# A helical minibinder on Trichuris adenylate kinase isoenzyme 6

The binder covers a largely helical surface of the adenylate kinase isoenzyme 6 homolog from Trichuris, where aromatic and aliphatic side chains lie among acidic ones. It is a 64-residue minibinder with two helices. The structures and binding outcomes described here all come from computation, and none has been measured.

Target sequence: MVRRSKPNFLIAGTPGTGKTTVCNRVVQLAPLELINLSNLAREHGFLKEFDDTFQCPVVDEDKLFSYVEKKLLQGNCIVDYHACDIFTPRTIDAVFVLRCDTEILYDRLVSRGYGPTKLQSNMECEIFDSLLEEAMNAFPHDHVFALKNNNEQDVEVNAKLIVSQYRSWKQPDDKRCSKKAGLCSSSE

Starting binder: MRRRRRDDEDEDEEVEYLRRVREETYEQLLELKDSNAPPEEFERLKQFLLARYMEVHAELRRNR

A model of the two together, with the target as the first chain:
């Protein structure tokens, strides 16, 4: 049985919701190792065929996960990625899903040069809560947190909340009694 | 090239109308999300409402 002394956190969200900005702030405040999965996929060529509809390569997520699994087993990672379903509770201890108001998200994606199909797909994903539902289906509900992230003040508040969860995180076998002390909730 | 005066009361009313349409379209998307529409109707309405939302927002963006 592999036990981690420090947690692994996933920061998830539709592109444009501020994942990298929040992750960068968190690692300034706490000694988590940042893993940007999209950058790793490009750097190591964990890519499949090109998707002509979305004008991007398809990520080889099996290779990507196999590559990072060793780091995740050691713990103390904060992972930046736009999907949750390649992870399991065995490797990720909590998921923070960043949310963004749709008019703000639209403007950010346009400024990134997204074409109409990719823009509409990402707007649909955010409007329909697709990533939050994905996280709730894959992880214990009390380890999934939805965080509004519209502006710089939200980034600071959210980063401090994530750091607070990091500093107070307790391993499950140490935490059989924690049900009396308090609750972690995904309703935040 | 056309810049429109923003202090025109008719233009302010148009912006407010477009803002209201965007809000109504967003609410219709949420209602559709929770609906029991048949799959083909659901997809058709979803694509229509998403396109309308984005078109109205793009128009608001140009007028600001």
């Amino acid at each position: 049985m592999v036990r981690r002394s420090k947690p692994n956190f996933l920061i998830a969200g539709t592109p444009g919701t501020g994942k990298t900005t929040v992750c960068n702030r968190v690692v300034q405040l706490a000694p988590l190792e940042l893993i940007n999965l999209s950058n790793l996929a490009r750097e190591h060529g964990f890519l499949k065929e090109f998707d002509d509809t979305f004008q991007c390569p398809v990520v080889d997520e099996d290779k990507l996960f196999s590559y990072v699994e060793k780091k995740l087993l050691q713990g103390n990672c904060i992972v930046d990625y736009h999907a949750c379903d390649i992870f399991t509770p065995r490797t990720i201890d909590a998921v923070f899903v960043l949310r963004c108001d749709t008019e703000i998200l639209y403007d950010r994606l346009v400024s990134r040069g997204y074409g109409p199909t990719k823009l509409q797909s990402n707007m649909e994903c955010e409007i329909f809560d697709s990533l939050l539902e994905e996280a709730m289906n894959a992880f214990p509900h009390d380890h999934v947190f939805a965080l509004k992230n519209n502006n710089e003040q939200d980034v600071e508040v959210n980063a401090k909340l994530i750091v607070s969860q990091y500093r107070s995180w307790k391993q499950p076998d140490d935490k059989r009694c924690s049900k009396k002390a308090g609750l972690c909730s995904s309703s935040e | 090239m056309r810049r429109r005066r923003r202090d025109d009361e008719d233009e302010d009313e148009e912006v407010e109308y477009l803002r209201r349409v965007r809000e109504e379209t967003y609410e219709q998307l949420l209602e559709l999300k929770d609906s029991n529409a048949p799959p083909e109707e659901f997809e058709r309405l979803k694509q229509f409402l998403l396109a309308r939302y984005m078109e109205v927002h793009a128009e608001l963006r140009r007028n600001r």

One stretch of the target presents Thr102, Glu103, Tyr106 and Asp107, and another presents Gln120, Met123, Glu124, Ile127 and Phe128. The binder's second helix spans both, from Lys46 at Glu124 to Arg61 at Asp107, while its first helix brings Tyr26, Leu29 and Lys33 to the area around Ile127 and Phe128. Throughout, residues numbered 64 or below are the binder's, and higher numbers are the target's.

## The first helix beside Ile127 and Phe128

The first design carries L29W, in helix 1, and underperforms the starting binder in silico. Leu29 rests against target Ile127 and Phe128, whereas the tryptophan keeps only Phe128. Some contacts form elsewhere, but Lys33 leaves Phe128 and Gln47 loses its hydrogen bond to Gln120. The indole may be too bulky for this spot, and the starting binder remains the current lead.

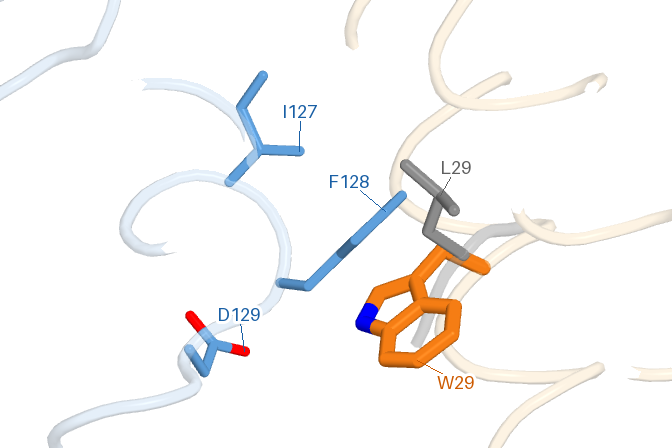
L29W near target Ile127, Phe128 and Asp129, with the old binder laid onto the new pose, the old side chain gray, the new one orange and target residues blue. Throughout, dashed lines are the polar contacts of just the one model drawn; some don't hold up in repeat predictions, and the text doesn't count them.

V15I and Y26K, both in helix 1, together outperform the current lead in silico. Position 15 has no lasting target contact with either side chain. Tyr26 lies against target Thr102 and Ile127, which the lysine only grazes. Elsewhere Arg61 gains Val110, and His57 loses its hydrogen bond to Asp107. A positive charge may suit this acidic surface, but the contacts do not clearly explain the gain. Both mutations are carried forward.

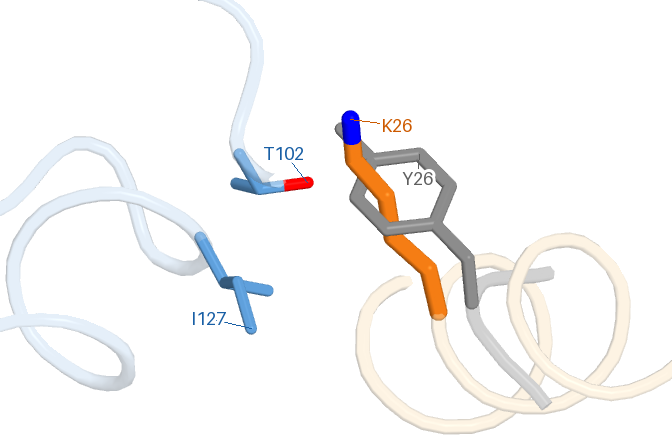
Y26K with target Thr102 and Ile127.

## Around Glu103 and Tyr106

Combining P39E and H57L in helix 2 gives a design that outperforms the current lead in silico. Position 39 stays off the target. Leu57 keeps the histidine's contacts with target Glu103 and Tyr106 and adds Thr102. The pose shifts, bringing Ile15 to Glu103 and Arg22 to the backbone of Glu126, while Lys33 releases Phe128. Leucine plausibly fits better against the tyrosine ring, though replacing a helical proline could also matter. This design becomes the current lead.

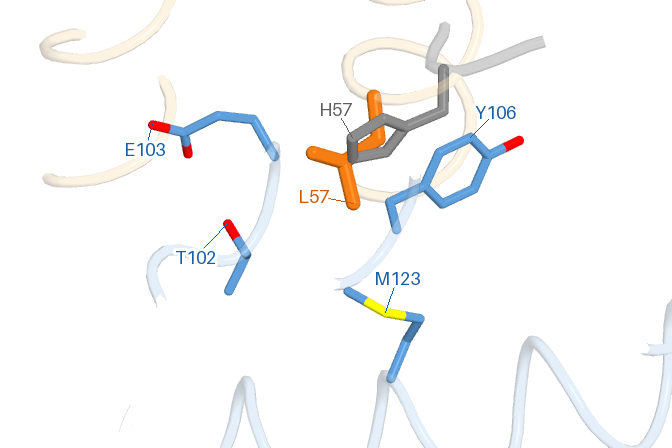
H57L among target Thr102, Glu103, Tyr106 and Met123.

With A51G and L60F, also in helix 2, the binder underperforms in silico. Phe60 leans on target Glu103, which the leucine only brushes, and Gly51 comes just within reach of Gln120. Helix 1 gains some packing, but Lys46 loses Phe128 and Met54 loses Leu119. Glycine could destabilize the helix, and a phenyl ring is a poor partner for a carboxylate, so either may be responsible. Neither is kept.

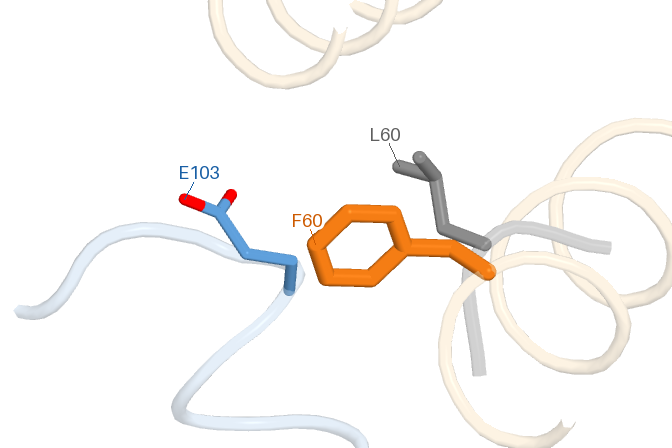
L60F beside target Glu103.

## Binder positions off the contact surface

L18I, in helix 1, performs on a par with the current lead in silico. Neither isomer engages the target. The pose nevertheless shifts: Arg22 trades its hydrogen bond to the Glu126 backbone for a salt bridge with target Glu103, while Ile15 leaves Glu103 and the binder's like-charged Glu23 approaches it. These changes may cancel out, and Leu18 stays.

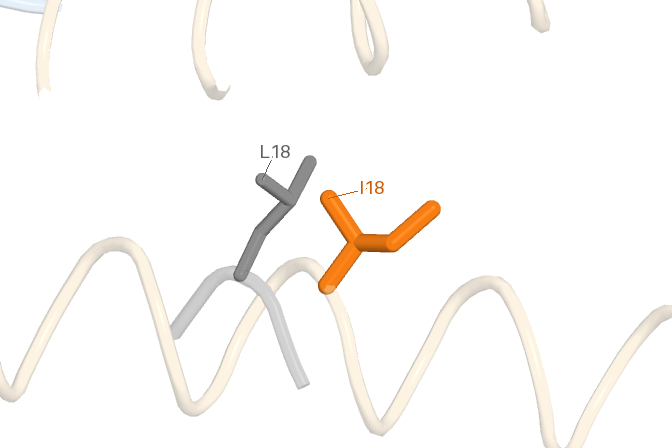
L18I, with the old binder laid onto the new pose and no target residue close enough to draw.

The helix 2 mutation F48E leaves performance in silico essentially unchanged. Position 48 makes no persistent target contact as either residue, and the only loss is the contact between Leu57 and target Thr102. Tolerance of so different a side chain suggests that the position contributes little to the interface. The mutation is not adopted.

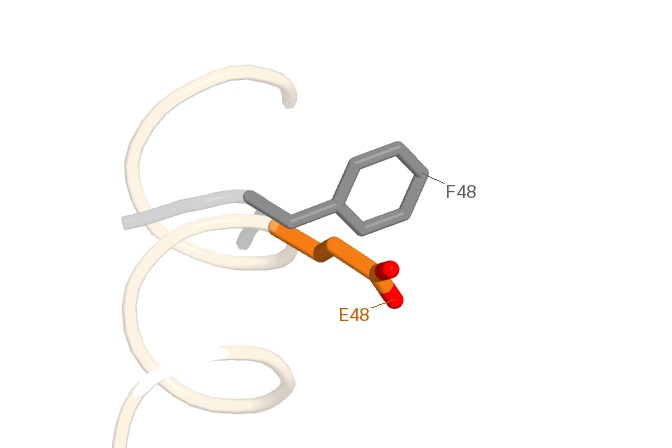
F48E, with no target residue near enough to show.

## The second helix from Gln120 to Phe128

A design with Q47H and A51G underperforms the current lead by a wide margin in silico. Gln47 hydrogen-bonds to target Gln120, a pairing well suited to two amides, and the histidine holds no contact in its place. Position 51 is off the target before and after, and Arg61 loses Val110. The missing hydrogen bond is a likely cause, although the glycine could contribute. Both mutations are dropped.

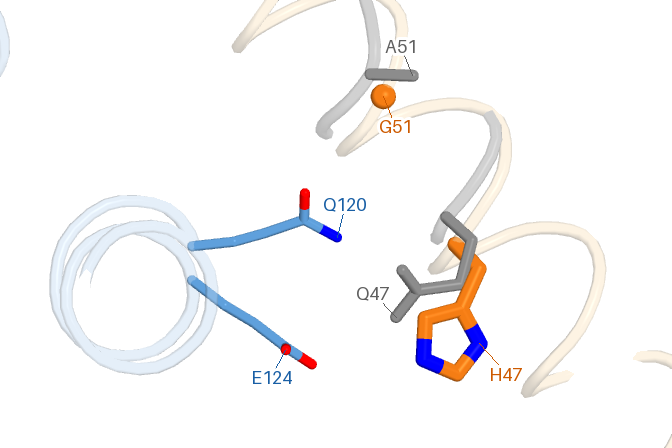
Q47H and A51G with target Gln120 and Glu124.

Next come A37L, in the loop between the helices, and L49I, in helix 2, which together underperform heavily in silico. Position 37 reaches the target in neither form. Leu49 sits against target Phe128, and isoleucine loses that contact, even as Leu30 picks up the ring. A side chain that branches nearer the backbone may lack the necessary shape, or the loop mutation may disturb the turn. The current lead stands.

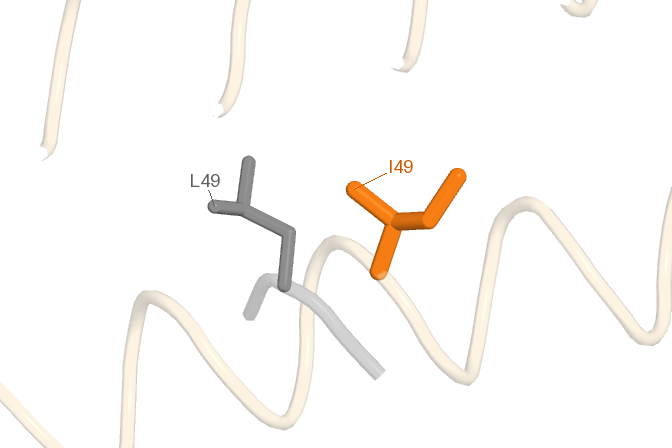
L49I, with the old binder laid onto the new pose and no target residue within drawing range.

The adjacent mutations L49K and L50F strongly underperform in silico. Leu50 contacts target Gln120 and Glu124, and phenylalanine extends this footprint to Met123, Ile127 and Phe128. However, Lys49 gives up the leucine's contact with Phe128, and Met54 comes away from Leu119 and Gln120. The larger ring may wedge the helix away, or losing the hydrophobic Leu49 may be the main cost. Neither mutation goes forward.

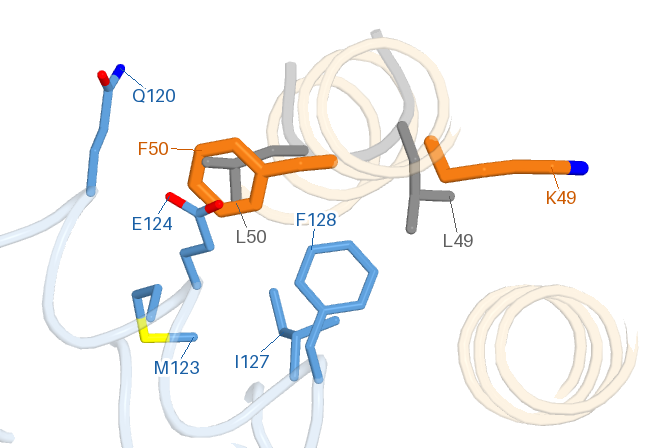
L50F and L49K facing target Gln120, Met123, Glu124, Ile127 and Phe128.

On its own, Y53L in helix 2 outperforms the current lead in silico. Tyr53 touches target Thr102 and Ile127 and hydrogen-bonds to the threonine, while leucine keeps only Ile127. The pose shifts, and Lys26 now lies against Thr102 and supplies a hydrogen bond to it. Arg22 leaves the Glu126 backbone and the like-charged Arg99 to form a salt bridge with Glu103, from which Ile15 withdraws. The smaller side chain seems to let helix 1 settle where its charges are better matched. Y53L joins the current lead.

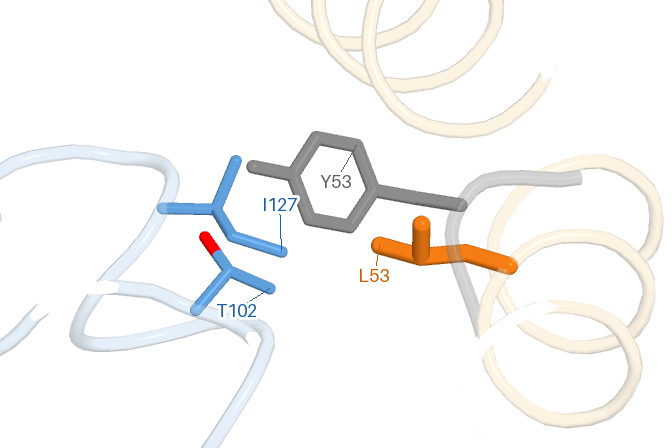
Y53L with target Thr102 and Ile127.

## The polar contacts at Gln120 and Glu103

Pairing Q47H with L60F in helix 2 makes the binder underperform markedly in silico. His47 only skims target Gln120, without the glutamine's hydrogen bond, and Phe60 again presses on Glu103. Helix 1 finds other polar partners, but loses the Arg22 salt bridge to Glu103 and the hold of Lys26 on Thr102. Each mutation has already appeared in a losing pair, and this design cannot separate them. Both are discarded.

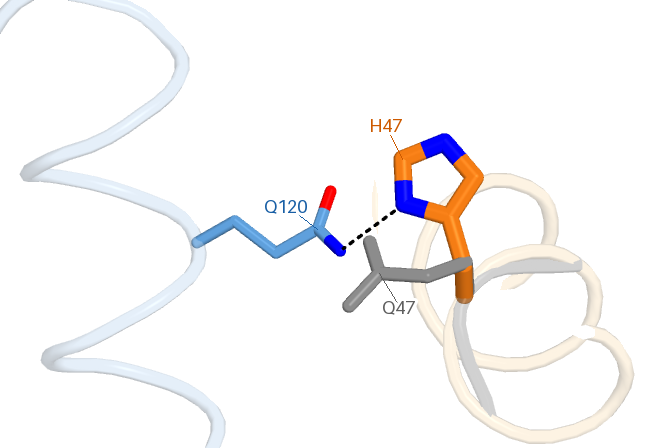
Q47H opposite target Gln120.

When R19K in helix 1 accompanies L60F, the design falls far short of the current lead in silico. Arg19 forms a salt bridge with target Glu103 that the shorter lysine does not maintain. Phe60 moves onto that glutamate, Arg22 loses its bridge to it, and Lys26 leaves Thr102 for Asp129. The recurring pattern suggests that the ring interferes with the polar network around Glu103, though losing Arg19 may be costly too. The current lead is retained.

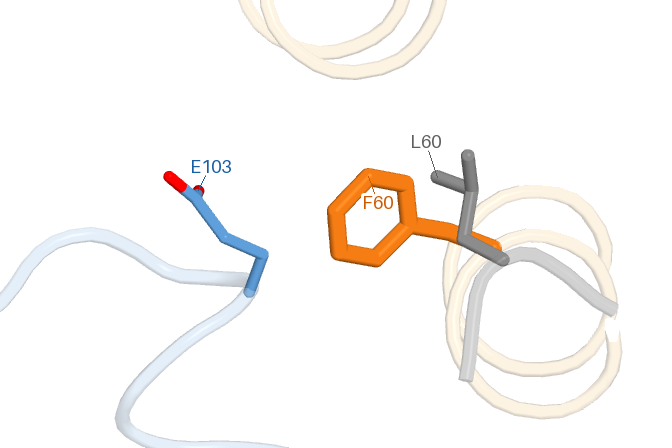
L60F and target Glu103.

D34A, in helix 1, and A51G, in helix 2, come out level with the current lead in silico. Position 34 has no regular target contact, and position 51 stays at the fringe of Gln120. Glycine thus appears tolerable here, which points toward L60F and Q47H as the causes of its earlier losses, although those arose in a different lead. Neither D34A nor A51G is taken up.

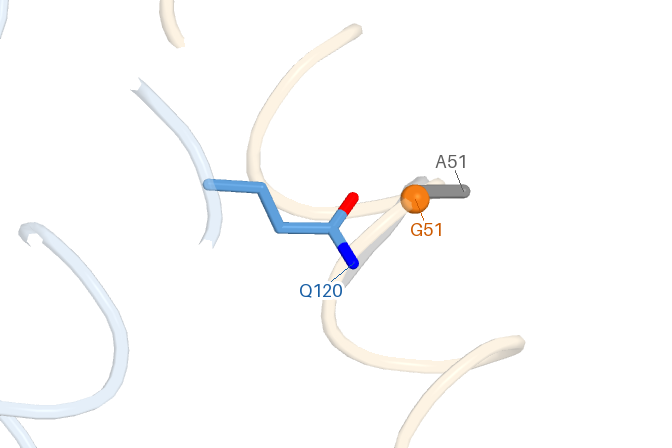
A51G next to target Gln120.

The helix 2 combination of A51Q and M54Y underperforms severely in silico. Tyr54 meets the same target residues as the methionine, namely Tyr106, Gln120 and Met123, and Gln51 loses only a marginal contact with Gln120. The contacts do not account for so large a drop. A rigid ring may fit this hollow less well than flexible methionine, but the glutamine cannot be excluded. Ala51 and Met54 remain.

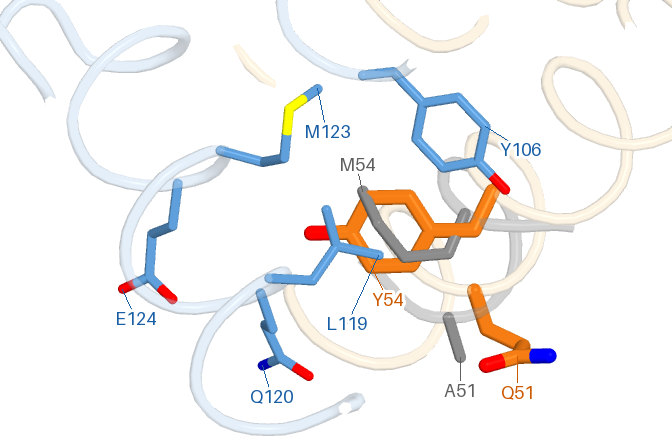
M54Y and A51Q with target Tyr106, Leu119, Gln120, Met123 and Glu124.

## The early turns of the second helix

F42Y makes no appreciable difference in silico. In the current lead Phe42 has no sustained target contact, and tyrosine just reaches the target's Phe128. The added hydroxyl gains no hydrogen bond to the target, which fits the neutral result. Phe42 is kept.

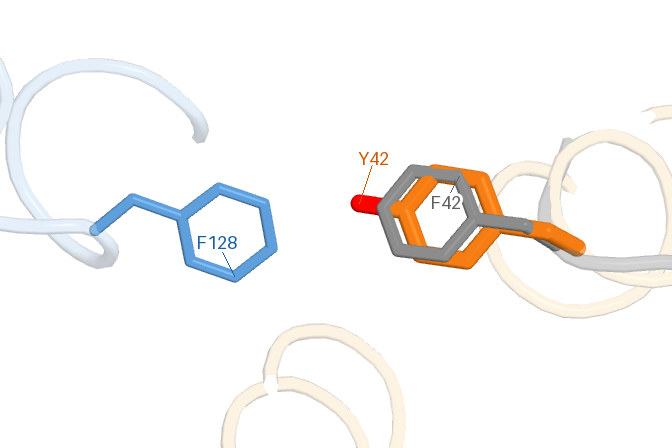
F42Y near target Phe128.

F48E, now in a binder containing Leu53, roughly matches the current lead in silico. Neither phenylalanine nor glutamate engages the target, so position 48 appears indifferent to this exchange in both poses. The mutation is set aside.

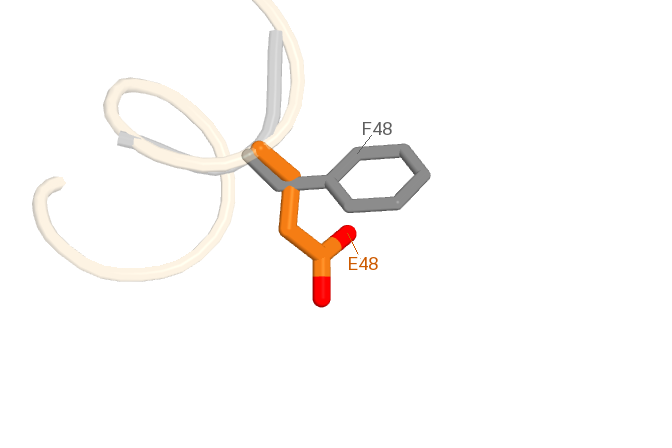
F48E, with no target residue close enough to appear.

## The interface as a whole

The best design carries V15I, Y26K, P39E, Y53L and H57L. It far outperforms the starting binder in silico, and its interface is predicted with confidence.

Final binder: MRRRRRDDEDEDEEIEYLRRVREETKEQLLELKDSNAPEEEFERLKQFLLARLMEVLAELRRNR

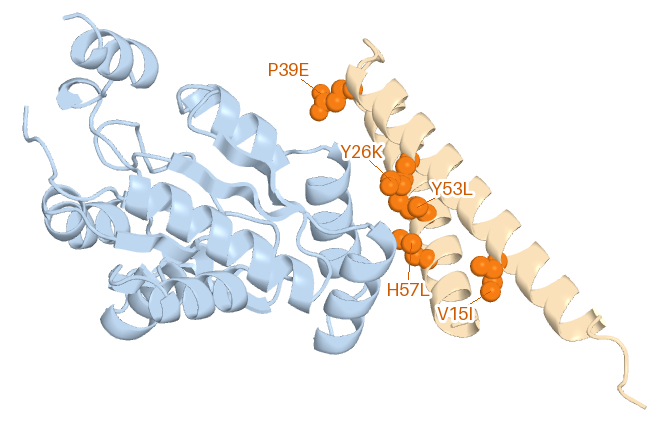
The whole final complex, with the target pale blue, the binder pale orange and side chains that differ from the start as orange spheres.

The predictions favor a core of medium-sized, nonaromatic hydrophobic side chains on helix 2. Leu50 lies along target Gln120 and Glu124, Leu53 meets Ile127, Met54 sits among Tyr106, Gln120 and Met123, and Leu57 covers Thr102, Glu103 and Tyr106. From helix 1, Leu29 and Leu30 cover Phe128 and Ile127, respectively.

Around that core, the predictions favor long, positively charged side chains facing the target's acids: Arg19 and Arg22 at Glu103, Lys33 at Glu133, Lys46 at Glu124, and Arg61 and Arg64 at Asp107. Hydrogen bonds from Lys26 to Thr102 and from Gln47 to Gln120 complete the rim. Positions 18, 34, 42 and 48 tolerate the substitutions tried.

The main thing the predictions disfavor is aromatic bulk in the contact surface. Single mutations show this at positions 29 and 53, and paired mutations suggest it at 50, 54 and 60. Paired mutations also argue for leaving Arg19, Gln47 and Leu49 in place. On this surface, a larger side chain that touches more of the target is no assurance of better predicted binding, especially when its neighbors lose their partners.